Designing a nanobody against a Sistotremastrum DRBM domain-containing protein

The target is a DRBM domain-containing protein from Sistotremastrum, possibly a single domain of it: MDRLKTAIKEYTFSTSRNYLDQVNELAQQKQIDLTWGESRNGPNHDVVWQAWPIVAGKAYPDYNRAGKNIQEAKRNSAQEMISIQGTETK

The starting nanobody, numbered sequentially along its chain, is: EVQLVESGGGLVQPGGSLRLSCAASGGLYKYFILGWFRQAPGKEREFVAAIIMNSDSTAYADSVKGRFTISADNSKNTAYLQMNSLKPEDTAVYYCAKDWVPYAADWGQGTLVTVSS

Folding the sequences together gives this model.
């Protein structure tokens, strides 16, 4: 995680592109093993998702975020990873 | 840091209603998830319902769908579980949870609901 945090902090993200894709690309560029944990709750037609980053085989639940589908959950998780490293006020 | 304040519960007759509340503080952000699980004696904890705060997204276990309704007061960071048409098999300790995966979640202390004559 520390290498990924440093890479995020130093990287200029585009607001016109999907942040999930940019984080995945950055991890690949830096040769950091980044995958995503996924959890669903409810039956197939009535479900909410949660997603979190897995870096070098270790899960980071502080970035767990929910969504109405798995892509939304992953995007929200990736956005949190970027927001923590940014200069935004709490 | 995360605190969940649970309320509601109690003893009701079959066919009765109860409303559970769960107010979250700490670790707040726009689209966090609150939900309920329940555990009856001798059984594993099971999912009941969830809501993504500041969203219309909800989910229900099949065993409660149509009888239970989860809702939110987003300004109070509070979720509500309206339980109608209660049955003896709904008897359990109900636990509120926030962002409960992949590890042990922030859980409430649990609220006993007993459905009995």

Every structure and binding outcome here is a computed prediction, not a measurement.

The first round changes the binder's CDR3 residue Val101 to Phe. The valine packs against the target's Ser39, Gln50 and Trp52, and its backbone hydrogen-bonds to Asn64. As modeled, the replacement appears to impair binding. No reliable pose emerges, perhaps because the ring is too large. The starting design remains the reference, the best design so far, on which each round builds.

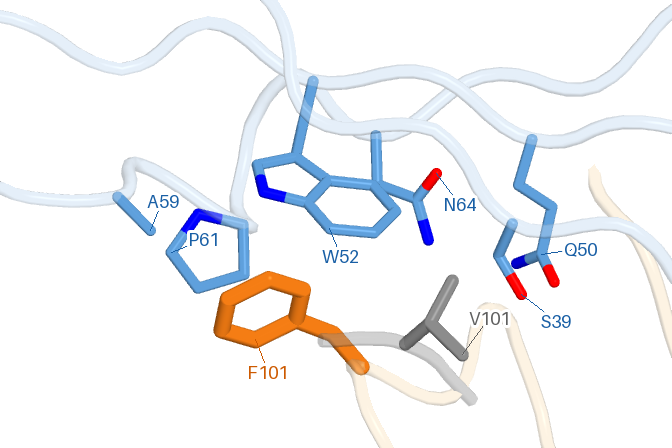
Val101 to Phe near the target's Ser39, Gln50 and Trp52, with the old side chain gray, the new one orange and target residues blue. Each close-up shows one of several predicted models, with close polar atoms joined by dashes; the text goes by what most predictions agree on, which may be fewer bonds.

Next comes Ala59 to Leu in CDR2, where the alanine rests on the target's Val47 and Val48. There is reason to expect much weaker binding. The variant cannot be placed with confidence, suggesting that this hydrophobic contact has little spare room.

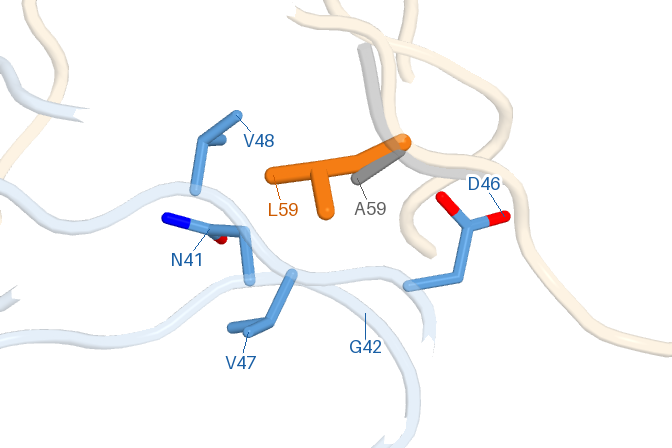
Ala59 to Leu, overlaid on the earlier pose, by the target's Val47 and Val48.

Round three combines Ser57 to Asn, Asp99 to Ile and Tyr103 to Met. Ser57 grazes the target's Val48 and Lys68, Asp99 grazes Gln50 and Asn64, and Tyr103 lies against Ala59 and Pro61. Relative to the reference, the predicted association weakens sharply. The pose is uncertain, and no single replacement can be blamed.

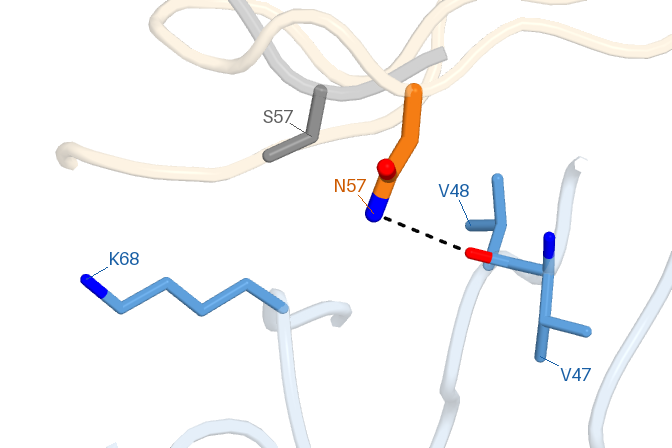
Ser57 to Asn near the target's Val48 and Lys68.

Round four tries Ile52 to Leu, at a CDR2 position that packs on the target's Val48, Ala66 and Gly67. With leucine in place, affinity is expected to be lower. No dependable pose results. Since these side chains are isomers, shape probably matters here as well as hydrophobicity.

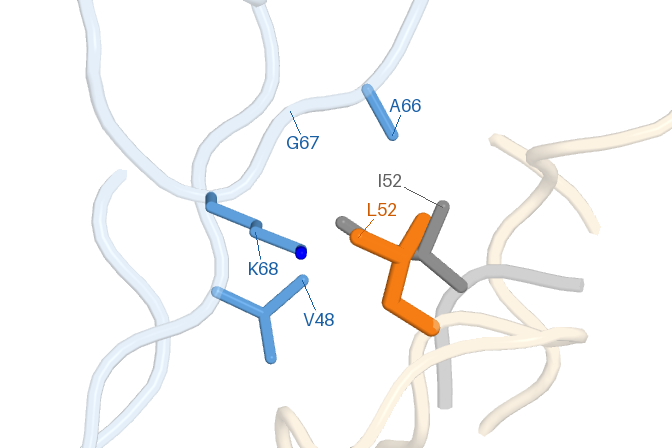
Ile52 to Leu beside the target's Val48, Ala66 and Gly67.

Round five makes Tyr29 to Ser, Val101 to Thr and Tyr103 to Ser. The old residues lie, respectively, against the target's Arg65, the patch around Trp52, and Ala59 and Pro61. The predicted binding outlook is negative. The model settles on no pose, possibly because small polar groups replace so much packing surface at once.

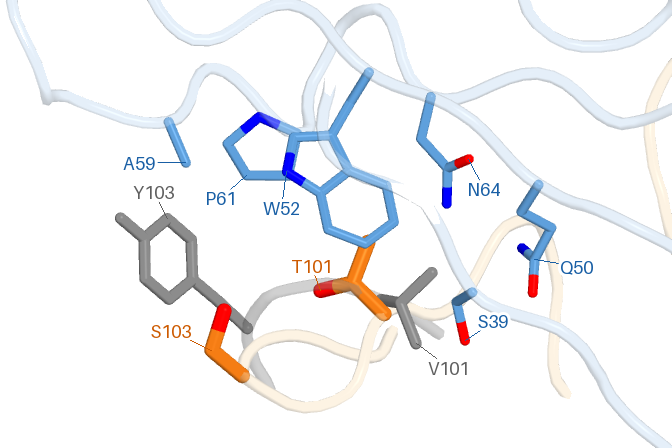
Val101 to Thr and Tyr103 to Ser near the target's Trp52 and Pro61.

Round six changes Pro102 to Val. This CDR3 proline sits against the target's Trp52 and Pro61. In the model, the replacement appears to impair binding, and the pose is unresolved. Proline restricts the backbone and stacks well on aromatic rings, and either property may matter.

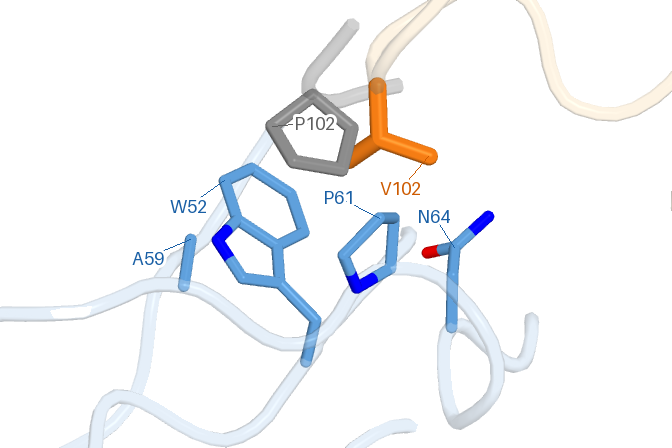
Pro102 to Val beside the target's Trp52 and Pro61.

Round seven brings Tyr31 to Phe, Asp99 to Asn and Val101 to Ala. Tyr31, in CDR1, only brushes the target's Ala66, Asp99 brushes Gln50 and Asn64, and Val101 packs on Ser39, Gln50 and Trp52. We can expect stronger binding, and this becomes the reference.

Phe31 packs on the target's Asn76 and makes a backbone-to-backbone hydrogen bond with Ala66. Asn99 packs on the target's Asn64 and bonds to its backbone. Ala101 still packs on Gln50 and Trp52, and both its backbone and that of the binder's Trp100 gain bonds to Gln50, although Tyr103 leaves the target's Ala59. The loops may be seating more closely, but the credit belongs to the set.

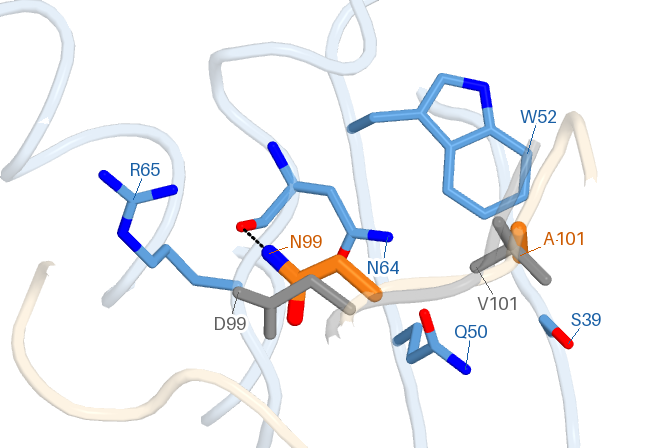
Val101 to Ala and Asp99 to Asn near the target's Gln50, Trp52 and Asn64.

Round eight changes Tyr29 to Val in CDR1, where the tyrosine now packs on the target's Arg65 and Glu80. The association is predicted to strengthen, so the valine is kept. It scarcely reaches Arg65, but the binder's Phe31 and Phe32 now pack there, and Trp100 packs on the target's Gln50. Removing a bulky ring may let its neighbors approach.

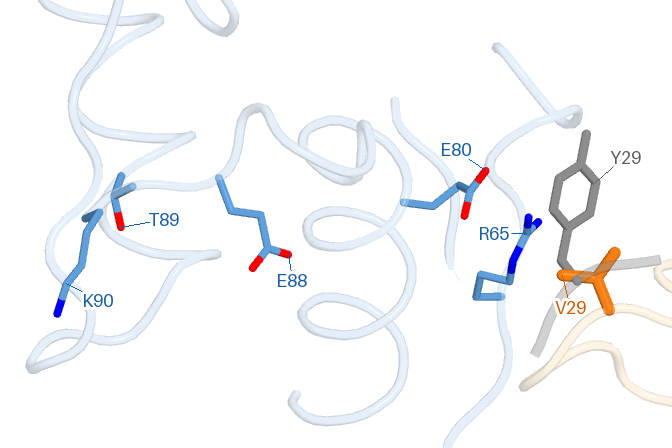
Tyr29 to Val near the target's Arg65 and Glu80.

Round nine tries Asn99 to Trp, replacing the amide that bonds to the backbone of the target's Asn64. With tryptophan there, predicted affinity is far lower. No credible pose is found; the large ring probably cannot reproduce that bond in the space available.

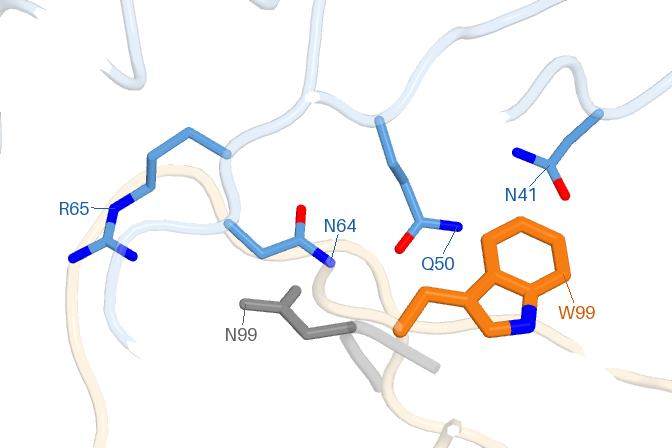
Asn99 to Trp, overlaid on the earlier pose, near the target's Gln50 and Asn64.

Round ten changes Lys30 to Gln, at a CDR1 position that just skims the target's Arg65. The modeled outlook for binding is unfavorable. Glutamine skims the same residue, so the contacts do not explain the result.

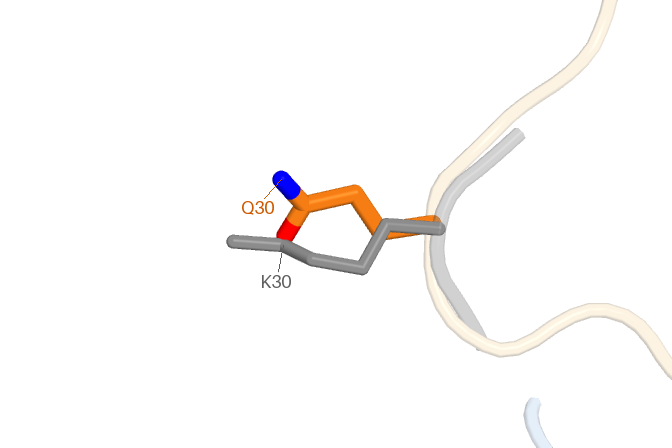
Lys30 to Gln, with no target residue close enough to draw.

Round eleven combines Val29 to Gln, Thr58 to Trp and Pro102 to Leu. Val29 lightly touches the target's Arg65, Thr58 lightly touches Asp46 and Val48, and Pro102 packs on Trp52 and Pro61. Modeled together, they appear to impair binding. Each new residue keeps its predecessor's contacts, and the binder's Lys30 gains a backbone bond to Arg65. However, Phe31 and Phe32 leave Arg65, and framework Phe47 leaves the target's Asn41, which may account for the decline.

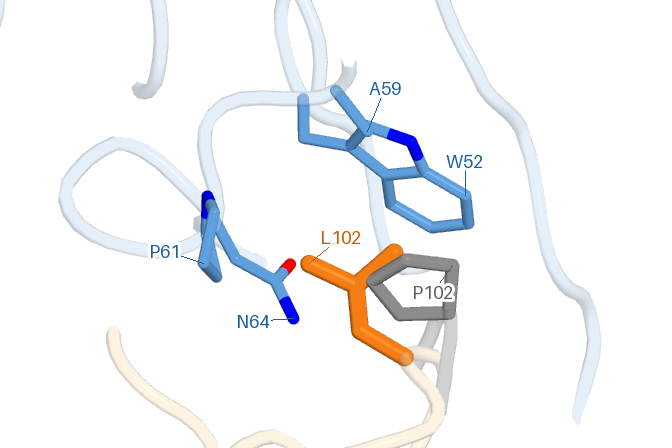
Pro102 to Leu beside the target's Trp52 and Pro61.

Round twelve changes Trp100 to Arg. This CDR3 tryptophan packs on the target's Asn41 and Gln50, hydrogen-bonding to the former and, through its backbone, to the latter. There is reason to expect far weaker binding. Arginine only grazes Gln50, Pro61 and Asn64, while the binder's Asn99 loses its bond and Ala101 its packing on Gln50. The flat indole ring probably braces this whole stretch.

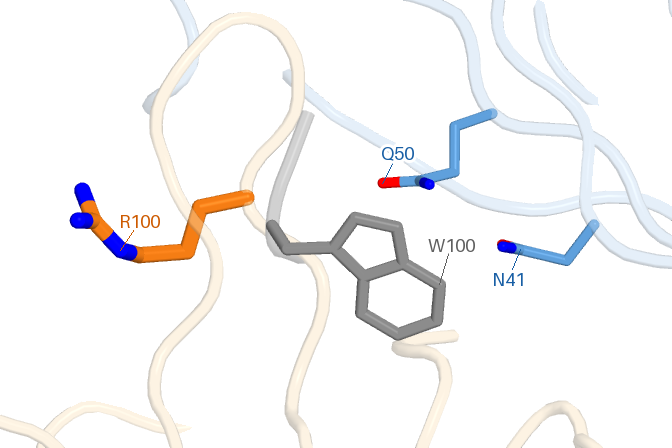
Trp100 to Arg near the target's Asn41 and Gln50.

Round thirteen returns Asn99 to Asp, at the position that packs on and bonds to the target's Asn64. Against the reference, the computed association is much weaker. Aspartate contacts Asn64 through its own backbone instead, Phe31 and Phe32 leave the target's Arg65, and Phe31 loses its bond to Ala66. Asparagine can donate a side-chain hydrogen bond and charged aspartate cannot, which likely explains the difference.

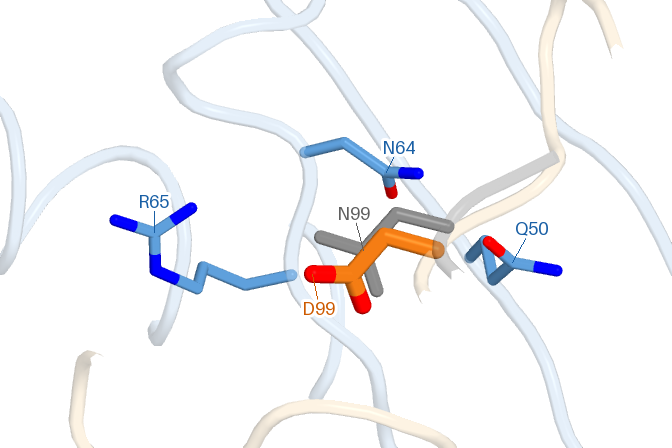
Asn99 to Asp near the target's Asn64 and Arg65.

Round fourteen tries Asn99 to Ser, again replacing the partner of the target's Asn64. With serine in the sequence, expected affinity is much lower. Serine packs on Asn64 without the hydrogen bond, presumably because it is too short. A new bond from the binder's Lys65 to the target's His45 does not compensate.

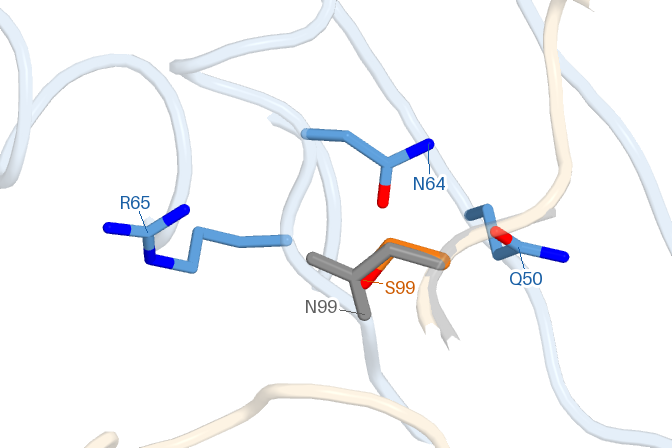
Asn99 to Ser near the target's Gln50 and Asn64.

Round fifteen makes Val29 to Ile, Asn99 to Val and Pro102 to Gly. The old residues respectively graze the target's Arg65, bond to Asn64, and pack on Trp52 and Pro61. The predicted outlook is strongly negative, with no trustworthy pose. Losing the amide and loosening the loop could both contribute.

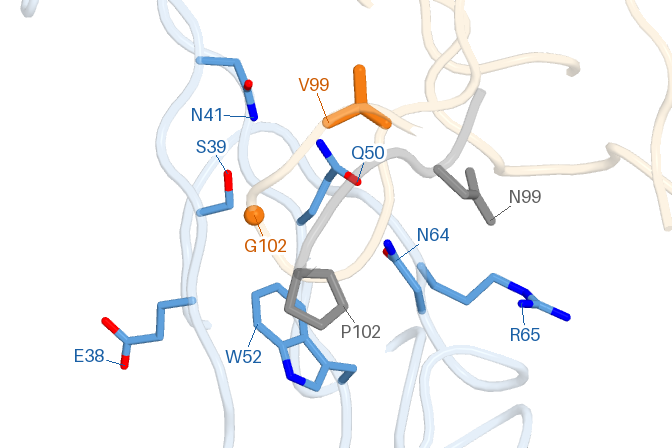
Pro102 to Gly and Asn99 to Val, overlaid on the earlier pose, near the target's Trp52 and Asn64.

Round sixteen changes Ala104 to Ser, at a CDR3 position with no consistent target contact. As modeled, it appears to enhance binding, and it joins the reference. Serine makes no consistent contact either. The binder's Ile33 trades the target's Ala66 for Asn41, Phe47 leaves Asn41, and Trp100 stops packing on Gln50. These shifts do not clearly explain the gain.

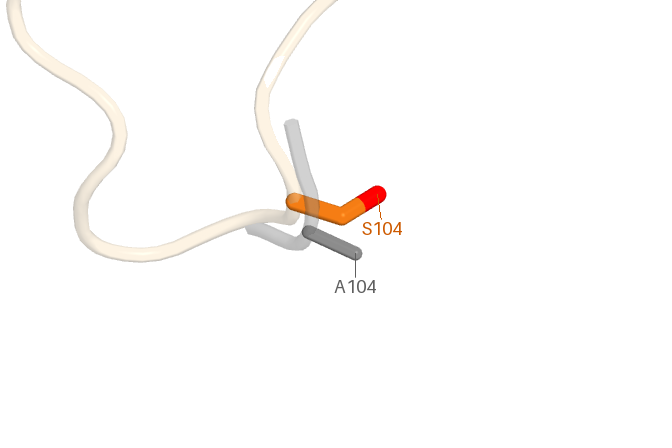
Ala104 to Ser, with no target residue near enough to show.

Round seventeen combines Leu28 to Val, Ile33 to Tyr and Tyr103 to Ala. Leu28 has no steady partner, Ile33 packs on the target's Asn41 and Gln50, and Tyr103 on Pro61. We can expect far weaker binding. Tyr33 hydrogen-bonds to the target's Gln50 and Asn64 and packs broadly, but Phe31 loses Arg65, Ala66 and Asn76, and neither Val28 nor Ala103 holds a contact. The new bonds may come at the cost of better ones.

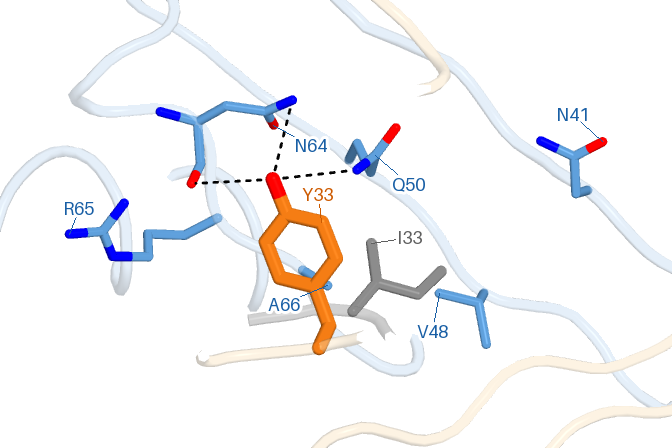
Ile33 to Tyr among the target's Gln50, Asn64, Arg65 and Ala66.

Round eighteen changes Ala101 to Thr. The alanine packs on the target's Gln50 and Trp52, with backbone bonds to Gln50 and Asn64. Relative to the reference, the predicted association weakens. Threonine retains only the Trp52 packing, and the binder's Pro102 and Tyr103 leave the target's Pro61. A branched side chain probably pushes the loop outward.

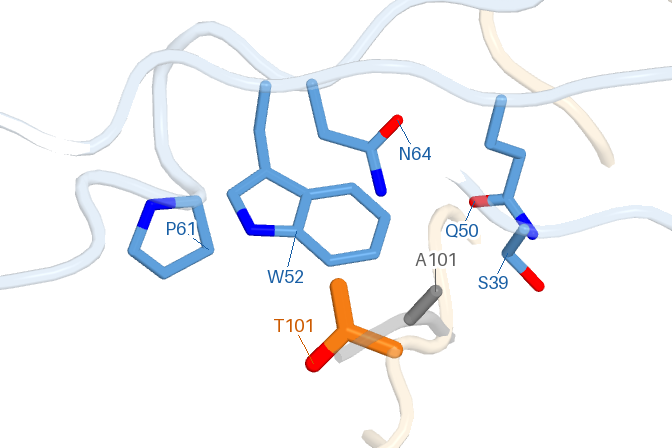
Ala101 to Thr near the target's Gln50, Trp52 and Pro61.

Round nineteen makes Ala50 to Phe, Ile52 to Tyr and Asn99 to His. Ala50, in CDR2, brushes the target's Val48, Ile52 packs on Val48, Ala66 and Gly67, and Asn99 bonds to Asn64. With these in place, predicted affinity is far lower. No convincing pose emerges. The rings may crowd the interface, though their effects cannot be separated.

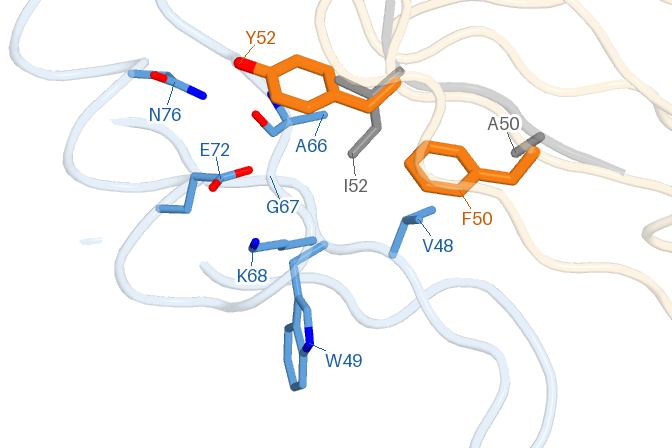
Ile52 to Tyr and Ala50 to Phe, overlaid on the earlier pose, near the target's Val48, Ala66 and Gly67.

The best design comes from round sixteen and carries Tyr29 to Val, Tyr31 to Phe, Asp99 to Asn, Val101 to Ala and Ala104 to Ser. Its interface is confidently modeled, and it is predicted to bind far better than the start.

Its sequence is: EVQLVESGGGLVQPGGSLRLSCAASGGLVKFFILGWFRQAPGKEREFVAAIIMNSDSTAYADSVKGRFTISADNSKNTAYLQMNSLKPEDTAVYYCAKNWAPYSADWGQGTLVTVSS

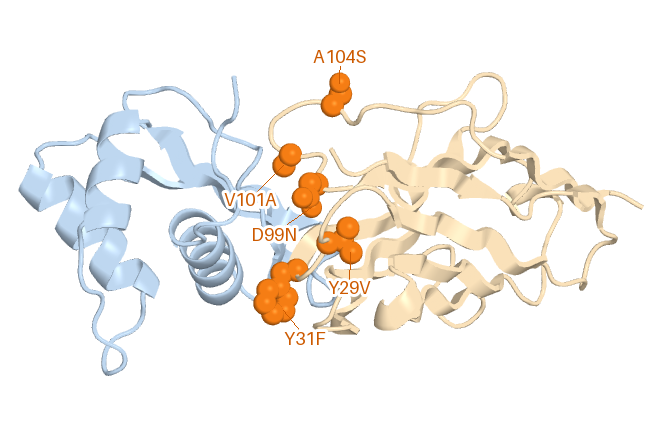
The final complex, with the target pale blue, the binder pale orange and side chains that differ from the start as orange spheres.

For this target, the predictions favor a close-fitting CDR3: the Asn99 amide bonded to the backbone of the target's Asn64, the Trp100 ring on Asn41, a small Ala101 against Gln50 and Trp52, and Pro102 and Tyr103 on Pro61. Serine is preferred over alanine at binder position 104, for unclear reasons.

In CDR1, they favor valine over tyrosine at 29, lysine over glutamine at 30, and aromatic Phe31 and Phe32 against the target's Arg65, with Phe31 also reaching Ala66 and Asn76, and Ile33 on Asn41 and Gln50. In CDR2, branched Ile52 and small Ala59 suit the surface around the target's Val48. The framework supplies Phe47 on the target's Gly42, Asp62 on Pro43, and a Tyr60 backbone bond and Lys65 salt bridge to Asp46, though none of these was varied.

The predictions argue against added bulk at binder positions 59 and 101, replacing Ile52, Asn99, Trp100 or Pro102, and new contacts that displace Phe31.